# Interface mutations in an antibody Fv against a bacterial ArsR family transcriptional regulator

Target sequence: MTNTLNSIFQALSDPTRRRILQMLNEGDKSAGEIASAFHISAPSVSHHLSVLKNANLVTTTRIGQSIVYSLNTTVMQELLGVMMELFKVDKSTSDPSTFDAGETTDERESNANDTL

Starting Fv: VH: EVQLVQSGAEVKKPGESLKISCKGSGYSSNIYIVAWVRQMPGKGLEWMGMIDLVDSDTRYSPSFQGQVTISADKSITTAYLQWSSLKASDTAMYYCARSDGPKDYGLPYWGQGTLVTVSS VL: DIVMTQTPLSSPVTLGQPASISCRSSQSLLHSNGNTYLSWLQQRPGQPPRLLIYKVSNRASGVPDRFSGSGAGTDFTLKISRVEAEDVGVYYCMQDLQEPQTFGGGTKVEIK

Co-folded model of the target and the binder:
Amino acid sequence: MTNTLNSIFQALSDPTRRRILQMLNEGDKSAGEIASAFHISAPSVSHHLSVLKNANLVTTTRIGQSIVYSLNTTVMQELLGVMMELFKVDKSTSDPSTFDAGETTDERESNANDTL
Amino acid sequence: EVQLVQSGAEVKKPGESLKISCKGSGYSSNIYIVAWVRQMPGKGLEWMGMIDLVDSDTRYSPSFQGQVTISADKSITTAYLQWSSLKASDTAMYYCARSDGPKDYGLPYWGQGTLVTVSS
Amino acid sequence: DIVMTQTPLSSPVTLGQPASISCRSSQSLLHSNGNTYLSWLQQRPGQPPRLLIYKVSNRASGVPDRFSGSGAGTDFTLKISRVEAEDVGVYYCMQDLQEPQTFGGGTKVEIK
């Protein structure tokens, strides 16, 4: 879990890679289609796609003589679940905390640092 | 402008190892695949497998899985085909072929071929 | 594996006359993206293969317009409208819809 999370965050640290993932969320694309959307060199696009694939954030399929990239929705769902667990992002205003037998704690935000 | 230059002809004995190369030059997007194709003497063409130069992902025909190793060195734009132990039945012409970067235009670029002769 | 069957095996033609080569696949080469992944290659004597046609009917760069491809589904044709001396060689169809990519057995075009 920690190794998977670290590699995912390393892959997501670059704004170009985040933009690539947003593009793939809209539909599968070849590396060439991805490169066309950016004014960066082809070696840079190749590097970004390699980093994303090594972090398992994308998958590839061969169509003809092209490699087509897809968002790995399983990994995205796992990441979302880990983030929700880590940061308690799911706010439940109707439920007292586990420390509160009879007290209401409304609008209380988590005071924990998010580093683990 | 894109050119594929393969390593020279090889004469080998059964059991020897061999690594042949396919070096690309010209304008390149580094976004392409390289395929290896075998042609046995007097025979047709056989797809052996490919490598994606983006991430070195390799795919093999089932007939060649475990028989050869396909690899690449992206720093010198070179793909390789490798045997750990050659057989006489490996005597053939071996071609590399390359896709046209981001375009889906088949395999427009072919190397000149490498003749491998394996005999006692 | 998709089996590619070419006919004829040999096609002797008179210079300046047309030639027609057939290729049949064991299953449809149509992809859900709307493209059909059928290519034609030419191999002149002593030379590497050369791409002529990709996606059924698209001529590769530098290929003369006397070469044309047609077909759909499982049946495909390469035509040479007027055979020239330089067209001598073996012609292969190839599918790249699925792995392993496979070739037809080849059709030898000769001048008689």

The site on the ArsR family regulator has a helical part, spanning Ala31 to Lys53, and a pair of strands carrying Arg62, Ile63, Ile67 and Tyr69, joined by a turn at Gly64 and Gln65. In the starting design, the heavy chain meets the helices, Gln65 and Ile67, while the light chain covers Arg62 to Gln65.

Binder residues carry the prefix H: (heavy) or L: (light), and target residues have none. Numbering is sequential along each chain and follows no antibody scheme. All structures and binding outcomes here are computed rather than measured. Each candidate is made from, and compared with, the best design so far, called the working design.

## 1. Positions H:29, H:104 and L:99

This candidate has tryptophan in place of H:Ser29, isoleucine in place of H:Asp104 and tyrosine in place of L:Glu99. The serine grazes Ala42, the aspartate lightly touches Ile63 through Ser66, and the glutamate forms a salt bridge with Arg62.

The predicted verdict is that the set is strongly destabilizing for binding, and it is dropped. No reliable pose emerges. Losing the salt bridge may contribute, but the three effects cannot be separated.

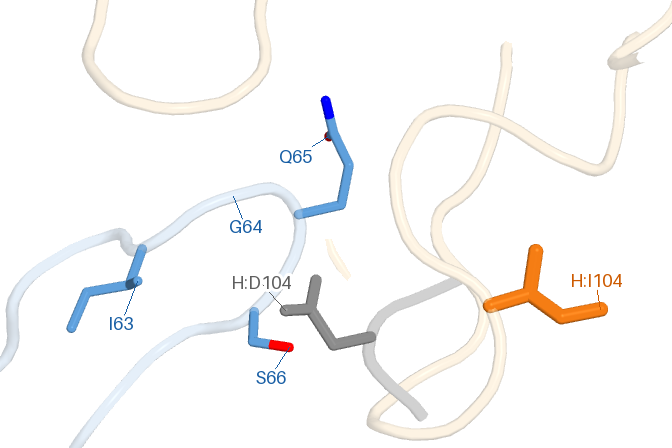
Isoleucine in place of H:Asp104, overlaid on the earlier pose near Ile63 through Ser66, with the old side chain gray, the new one orange and target residues blue. These views use one predicted model apiece and draw its polar contacts as dashes; only those that persist from model to model count as bonds in the text.

## 2. Position H:55

The mutation is glutamine in place of H:Asp55, a CDR-H2 residue that lies against Ser50 and forms a salt bridge with Lys53.

So edited, the Fv is expected to bind more strongly, and it becomes the working design. Glutamine gives up the salt bridge, stays against Lys53 and donates or accepts a hydrogen bond at Tyr69. Its extra length probably brings a polar group within reach of the tyrosine, outweighing the lost charge pair.

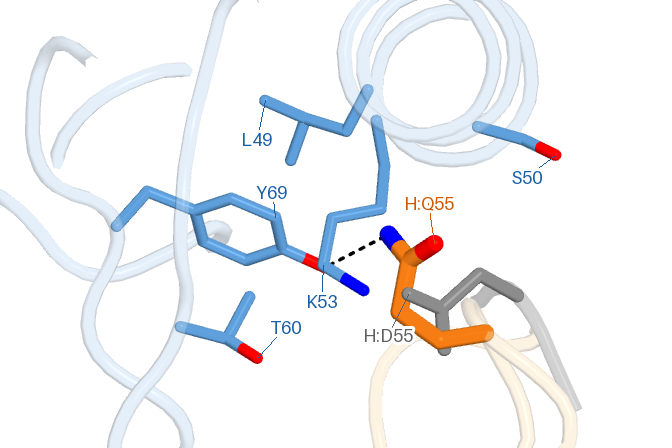
Glutamine in place of H:Asp55, with Leu49, Ser50, Lys53 and Tyr69.

## 3. Position H:99

Tyrosine stands in place of H:Ser99, which rests against Gln65 from CDR-H3.

The mutation makes predicted binding much weaker and is not kept. The variant cannot be placed on the target with confidence. An aromatic ring may be too large for the space beside Gln65, where both antibody chains converge.

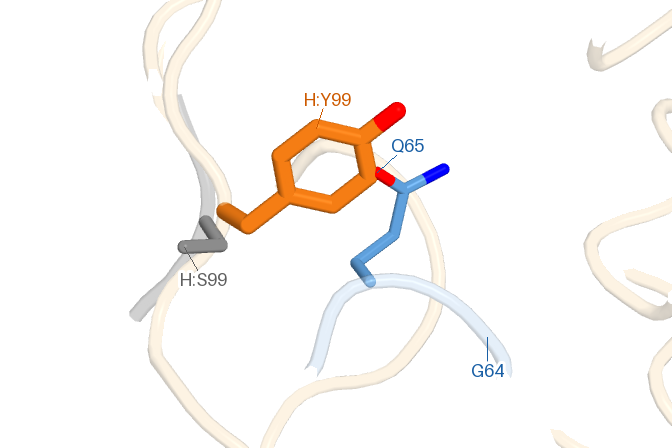
Tyrosine in place of H:Ser99, overlaid on the earlier pose beside Gly64 and Gln65.

## 4. Position H:31

This candidate has arginine in place of H:Ile31, a CDR-H1 residue that contacts Ala31, Ala42 and Ser46 in the working design.

The computed consequence is greatly weakened binding, so isoleucine stays. No dependable pose is found. A patch built largely of alanines presumably offers a long, charged side chain little to offset the cost of leaving water.

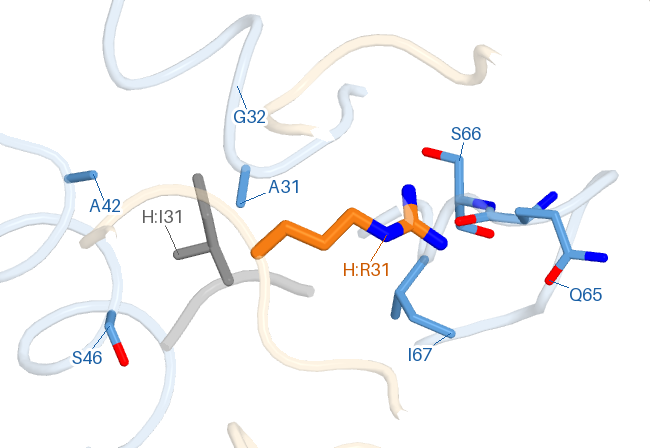
Arginine in place of H:Ile31, overlaid on the earlier pose near Ala31, Ala42 and Ser46.

## 5. Position L:96

The mutation is methionine in place of L:Asp96 in CDR-L3. The aspartate sits against the Gly64–Gln65 turn, hydrogen-bonds to Gln65 and makes a backbone hydrogen bond to Arg62.

The Fv's modelled grip is thereby loosened sharply, and the mutation is discarded. The bound arrangement is uncertain. Methionine is longer and a poor hydrogen-bond partner, so it probably cannot reproduce the polar fit at the turn.

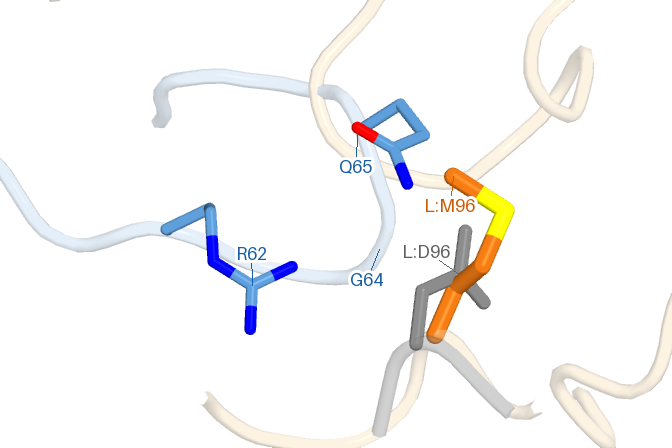
Methionine in place of L:Asp96, overlaid on the earlier pose with Arg62, Gly64 and Gln65.

## 6. Position L:101

Aspartate stands in place of L:Gln101, a CDR-L3 residue that leans on Arg62 and hydrogen-bonds to Gln65.

In predicted binding, this variant far outperforms the working design and replaces it. Aspartate keeps the Gln65 bond and adds a salt bridge with Arg62. Elsewhere, H:Gln55 gains a hydrogen bond to the Leu49 backbone, while L:Asp96 loses its backbone bond to Arg62. The benefit could come from the charge, from the fit of a shorter side chain, or from the accompanying adjustments.

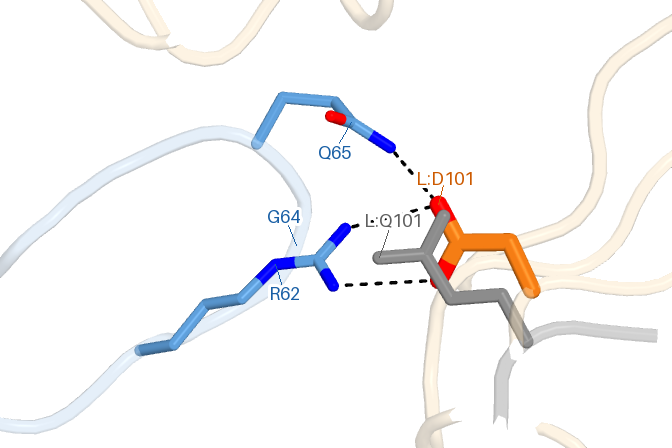
Aspartate in place of L:Gln101, with Arg62, Gly64 and Gln65.

## 7. Position H:101

This candidate has arginine in place of H:Gly101, which only brushes Ser30 and Gly32 from CDR-H3.

The computed verdict is neutral for binding, and glycine is retained. Arginine settles against Gly32. Much of its side chain may remain in solvent, adding little and costing little.

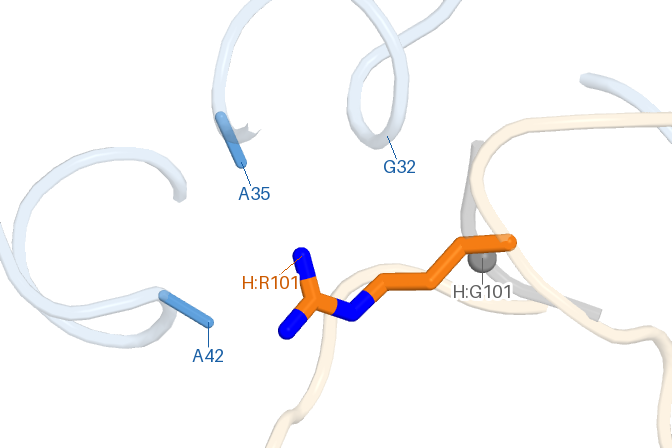
Arginine in place of H:Gly101, with Gly32, Ala35 and Ala42.

## 8. Position H:30

The mutation is isoleucine in place of H:Asn30, a CDR-H1 residue in marginal contact with Ala42, Pro43 and Ser46.

With this change, the Fv is expected to bind about as strongly as before, so asparagine stays. Isoleucine lies against Pro43, a nonpolar contact that is probably too peripheral to matter.

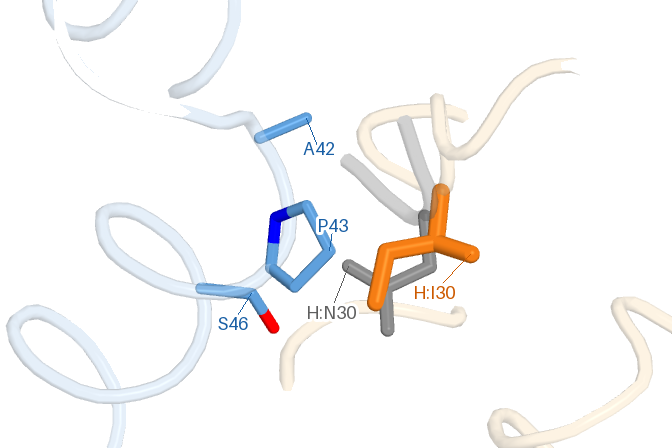
Isoleucine in place of H:Asn30, with Ala42, Pro43 and Ser46.

## 9. Position H:54

Phenylalanine stands in place of H:Val54, which fits against Ser46 and Leu49 and makes a backbone hydrogen bond to Ser50.

The mutation makes predicted binding weaker and is set aside. The ring additionally reaches Ala31, Ala42 and Val45, and the backbone bond moves to Ser46. Neighbouring H:Gln55 trades its contacts with Leu49, Lys53 and Tyr69 for hydrogen bonds to Ser46 and Ser50. The larger residue appears to shift CDR-H2 along the helix, at a cost the extra packing does not repay.

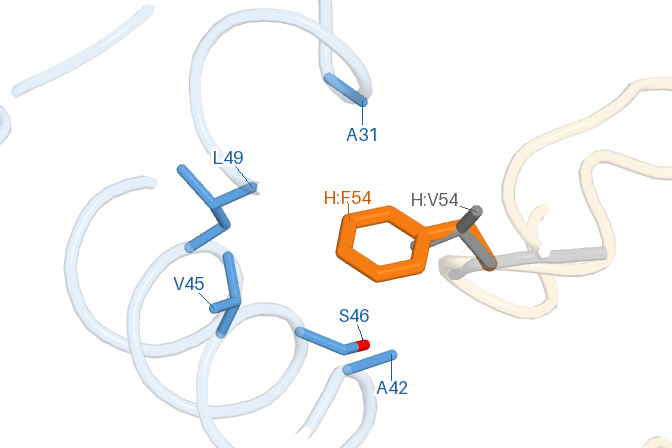
Phenylalanine in place of H:Val54, with the old binder overlaid on the new pose near Ala31, Ala42, Val45, Ser46 and Leu49.

## 10. Position H:55

This candidate has methionine in place of H:Gln55, which touches Lys53 and hydrogen-bonds to Tyr69 and the Leu49 backbone.

The modelled consequence is weakened binding, and glutamine is kept. Methionine rests against Ser50 and Lys53 but makes neither hydrogen bond. As the two side chains have similar reach, the amide is the likely advantage.

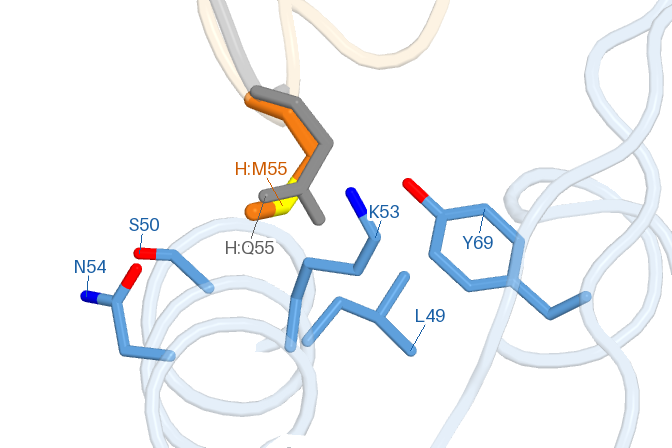
Methionine in place of H:Gln55, with Leu49, Ser50, Lys53 and Tyr69.

## 11. Position L:99

The mutation is arginine in place of L:Glu99, which lies along Arg62 and forms a salt bridge with it.

The Fv's predicted grip is thereby greatly loosened, and the working design stands. No trustworthy pose results. Reversing the charge probably turns attraction to Arg62 into repulsion.

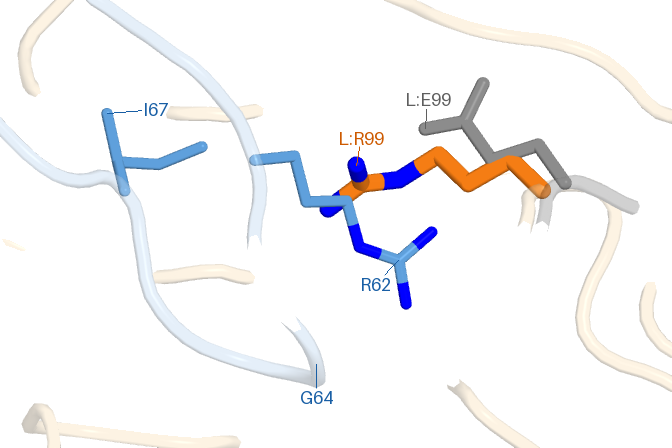
Arginine in place of L:Glu99, overlaid on the earlier pose with Arg62, Gly64 and Ile67.

## 12. Positions H:102, L:37 and L:99

This candidate has valine in place of H:Pro102, histidine in place of L:Tyr37 and aspartate in place of L:Glu99. The proline contacts Gly32, the CDR-L1 tyrosine covers Ile63 and Gly64, and the glutamate pairs with Arg62.

In computed binding, the variant outperforms the working design, and all three mutations are carried forward. H:Val102 touches Gly32 and Glu33 and makes a backbone hydrogen bond to Ser30. L:His37 contacts only Ile63, and L:Asp99 preserves the salt bridge. H:Gly101 also gains backbone bonds to Ser30 and Gly32, and H:Arg59 meets Arg62. Removing proline frees a backbone NH and may let CDR-H3 settle closer, but no single mutation can be credited.

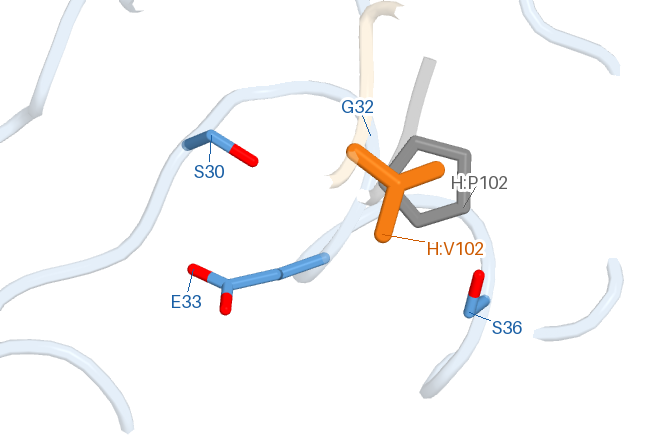
Valine in place of H:Pro102, with Ser30, Gly32, Glu33 and Ser36.

## 13. Positions H:29, H:30 and H:55

The mutations are isoleucine in place of H:Ser29, serine in place of H:Asn30 and valine in place of H:Gln55. The first two original residues skim the surface around Ala42, while the glutamine engages Leu49, Lys53 and Tyr69.

The predicted verdict is destabilizing for binding, and none is kept. H:Ile29 hardly reaches Ala42, and H:Ser30 has no persistent contact. H:Val55 touches Lys53 and Tyr69 without hydrogen bonds. Their loss is a plausible cause, as with methionine, although this candidate does not isolate it.

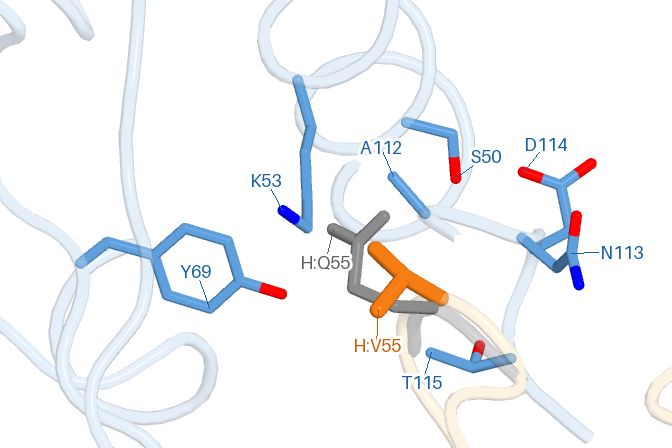
Valine in place of H:Gln55, with the old binder overlaid on the new pose near Ser50, Lys53 and Tyr69.

## 14. Position L:101

Asparagine stands in place of L:Asp101, which forms a salt bridge with Arg62 and a hydrogen bond with Gln65.

So altered, the Fv is expected to bind about as strongly, and aspartate is retained. Asparagine keeps the Gln65 bond but loses the salt bridge, while H:Asp104 gains contact with Ser66 and H:Arg59 leaves Arg62. This suggests that a short polar side chain matters more here than charge, at least with L:Asp99 available to pair with Arg62.

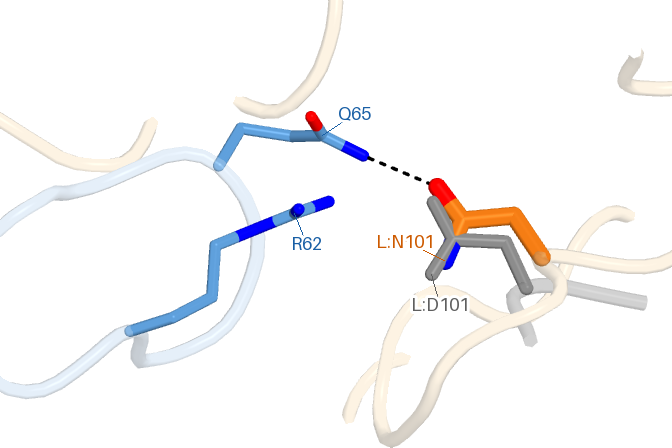
Asparagine in place of L:Asp101, with Arg62 and Gln65.

## The resulting design and the target's preferences

The best design overall is candidate 12, predicted to bind far better than the start and modelled with a confident interface. Its accumulated mutations give H:Gln55, H:Val102, L:His37, L:Asp99 and L:Asp101.

Final Fv: VH: EVQLVQSGAEVKKPGESLKISCKGSGYSSNIYIVAWVRQMPGKGLEWMGMIDLVQSDTRYSPSFQGQVTISADKSITTAYLQWSSLKASDTAMYYCARSDGVKDYGLPYWGQGTLVTVSS VL: DIVMTQTPLSSPVTLGQPASISCRSSQSLLHSNGNTHLSWLQQRPGQPPRLLIYKVSNRASGVPDRFSGSGAGTDFTLKISRVEAEDVGVYYCMQDLQDPDTFGGGTKVEIK

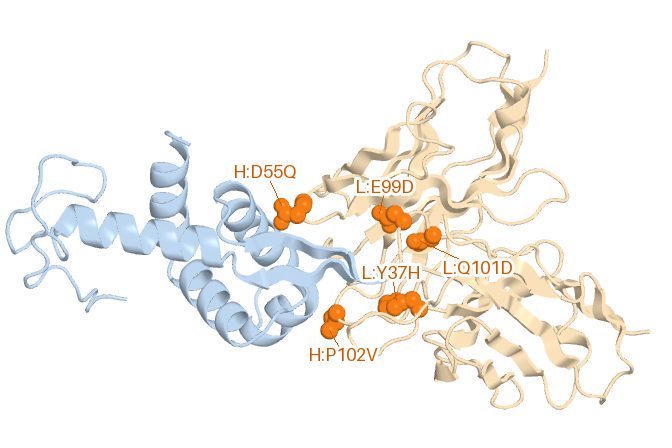
The whole final complex, with the target pale blue, the binder pale orange and side chains that differ from the start as orange spheres.

Around Arg62 and Gln65, the predictions favor a polar CDR-L3: aspartate at L:96, an acidic residue at L:99, and a short hydrogen-bonding residue, aspartate or asparagine, at L:101. Against the helices, they favor moderately sized aliphatic residues at H:31 and H:54, with glutamine at H:55 linking the Leu49 backbone to Tyr69. They also favor H:Val102, L:His37 and L:Asp99 as a set, which comes with backbone bonds from CDR-H3 to Ser30 and Gly32.

The predictions disfavor arginine at H:31 or L:99, aromatic bulk at H:54 or H:99, and nonpolar replacements at H:55 or L:96. The extra contacts made by isoleucine at H:30 and arginine at H:101 bring no computed gain.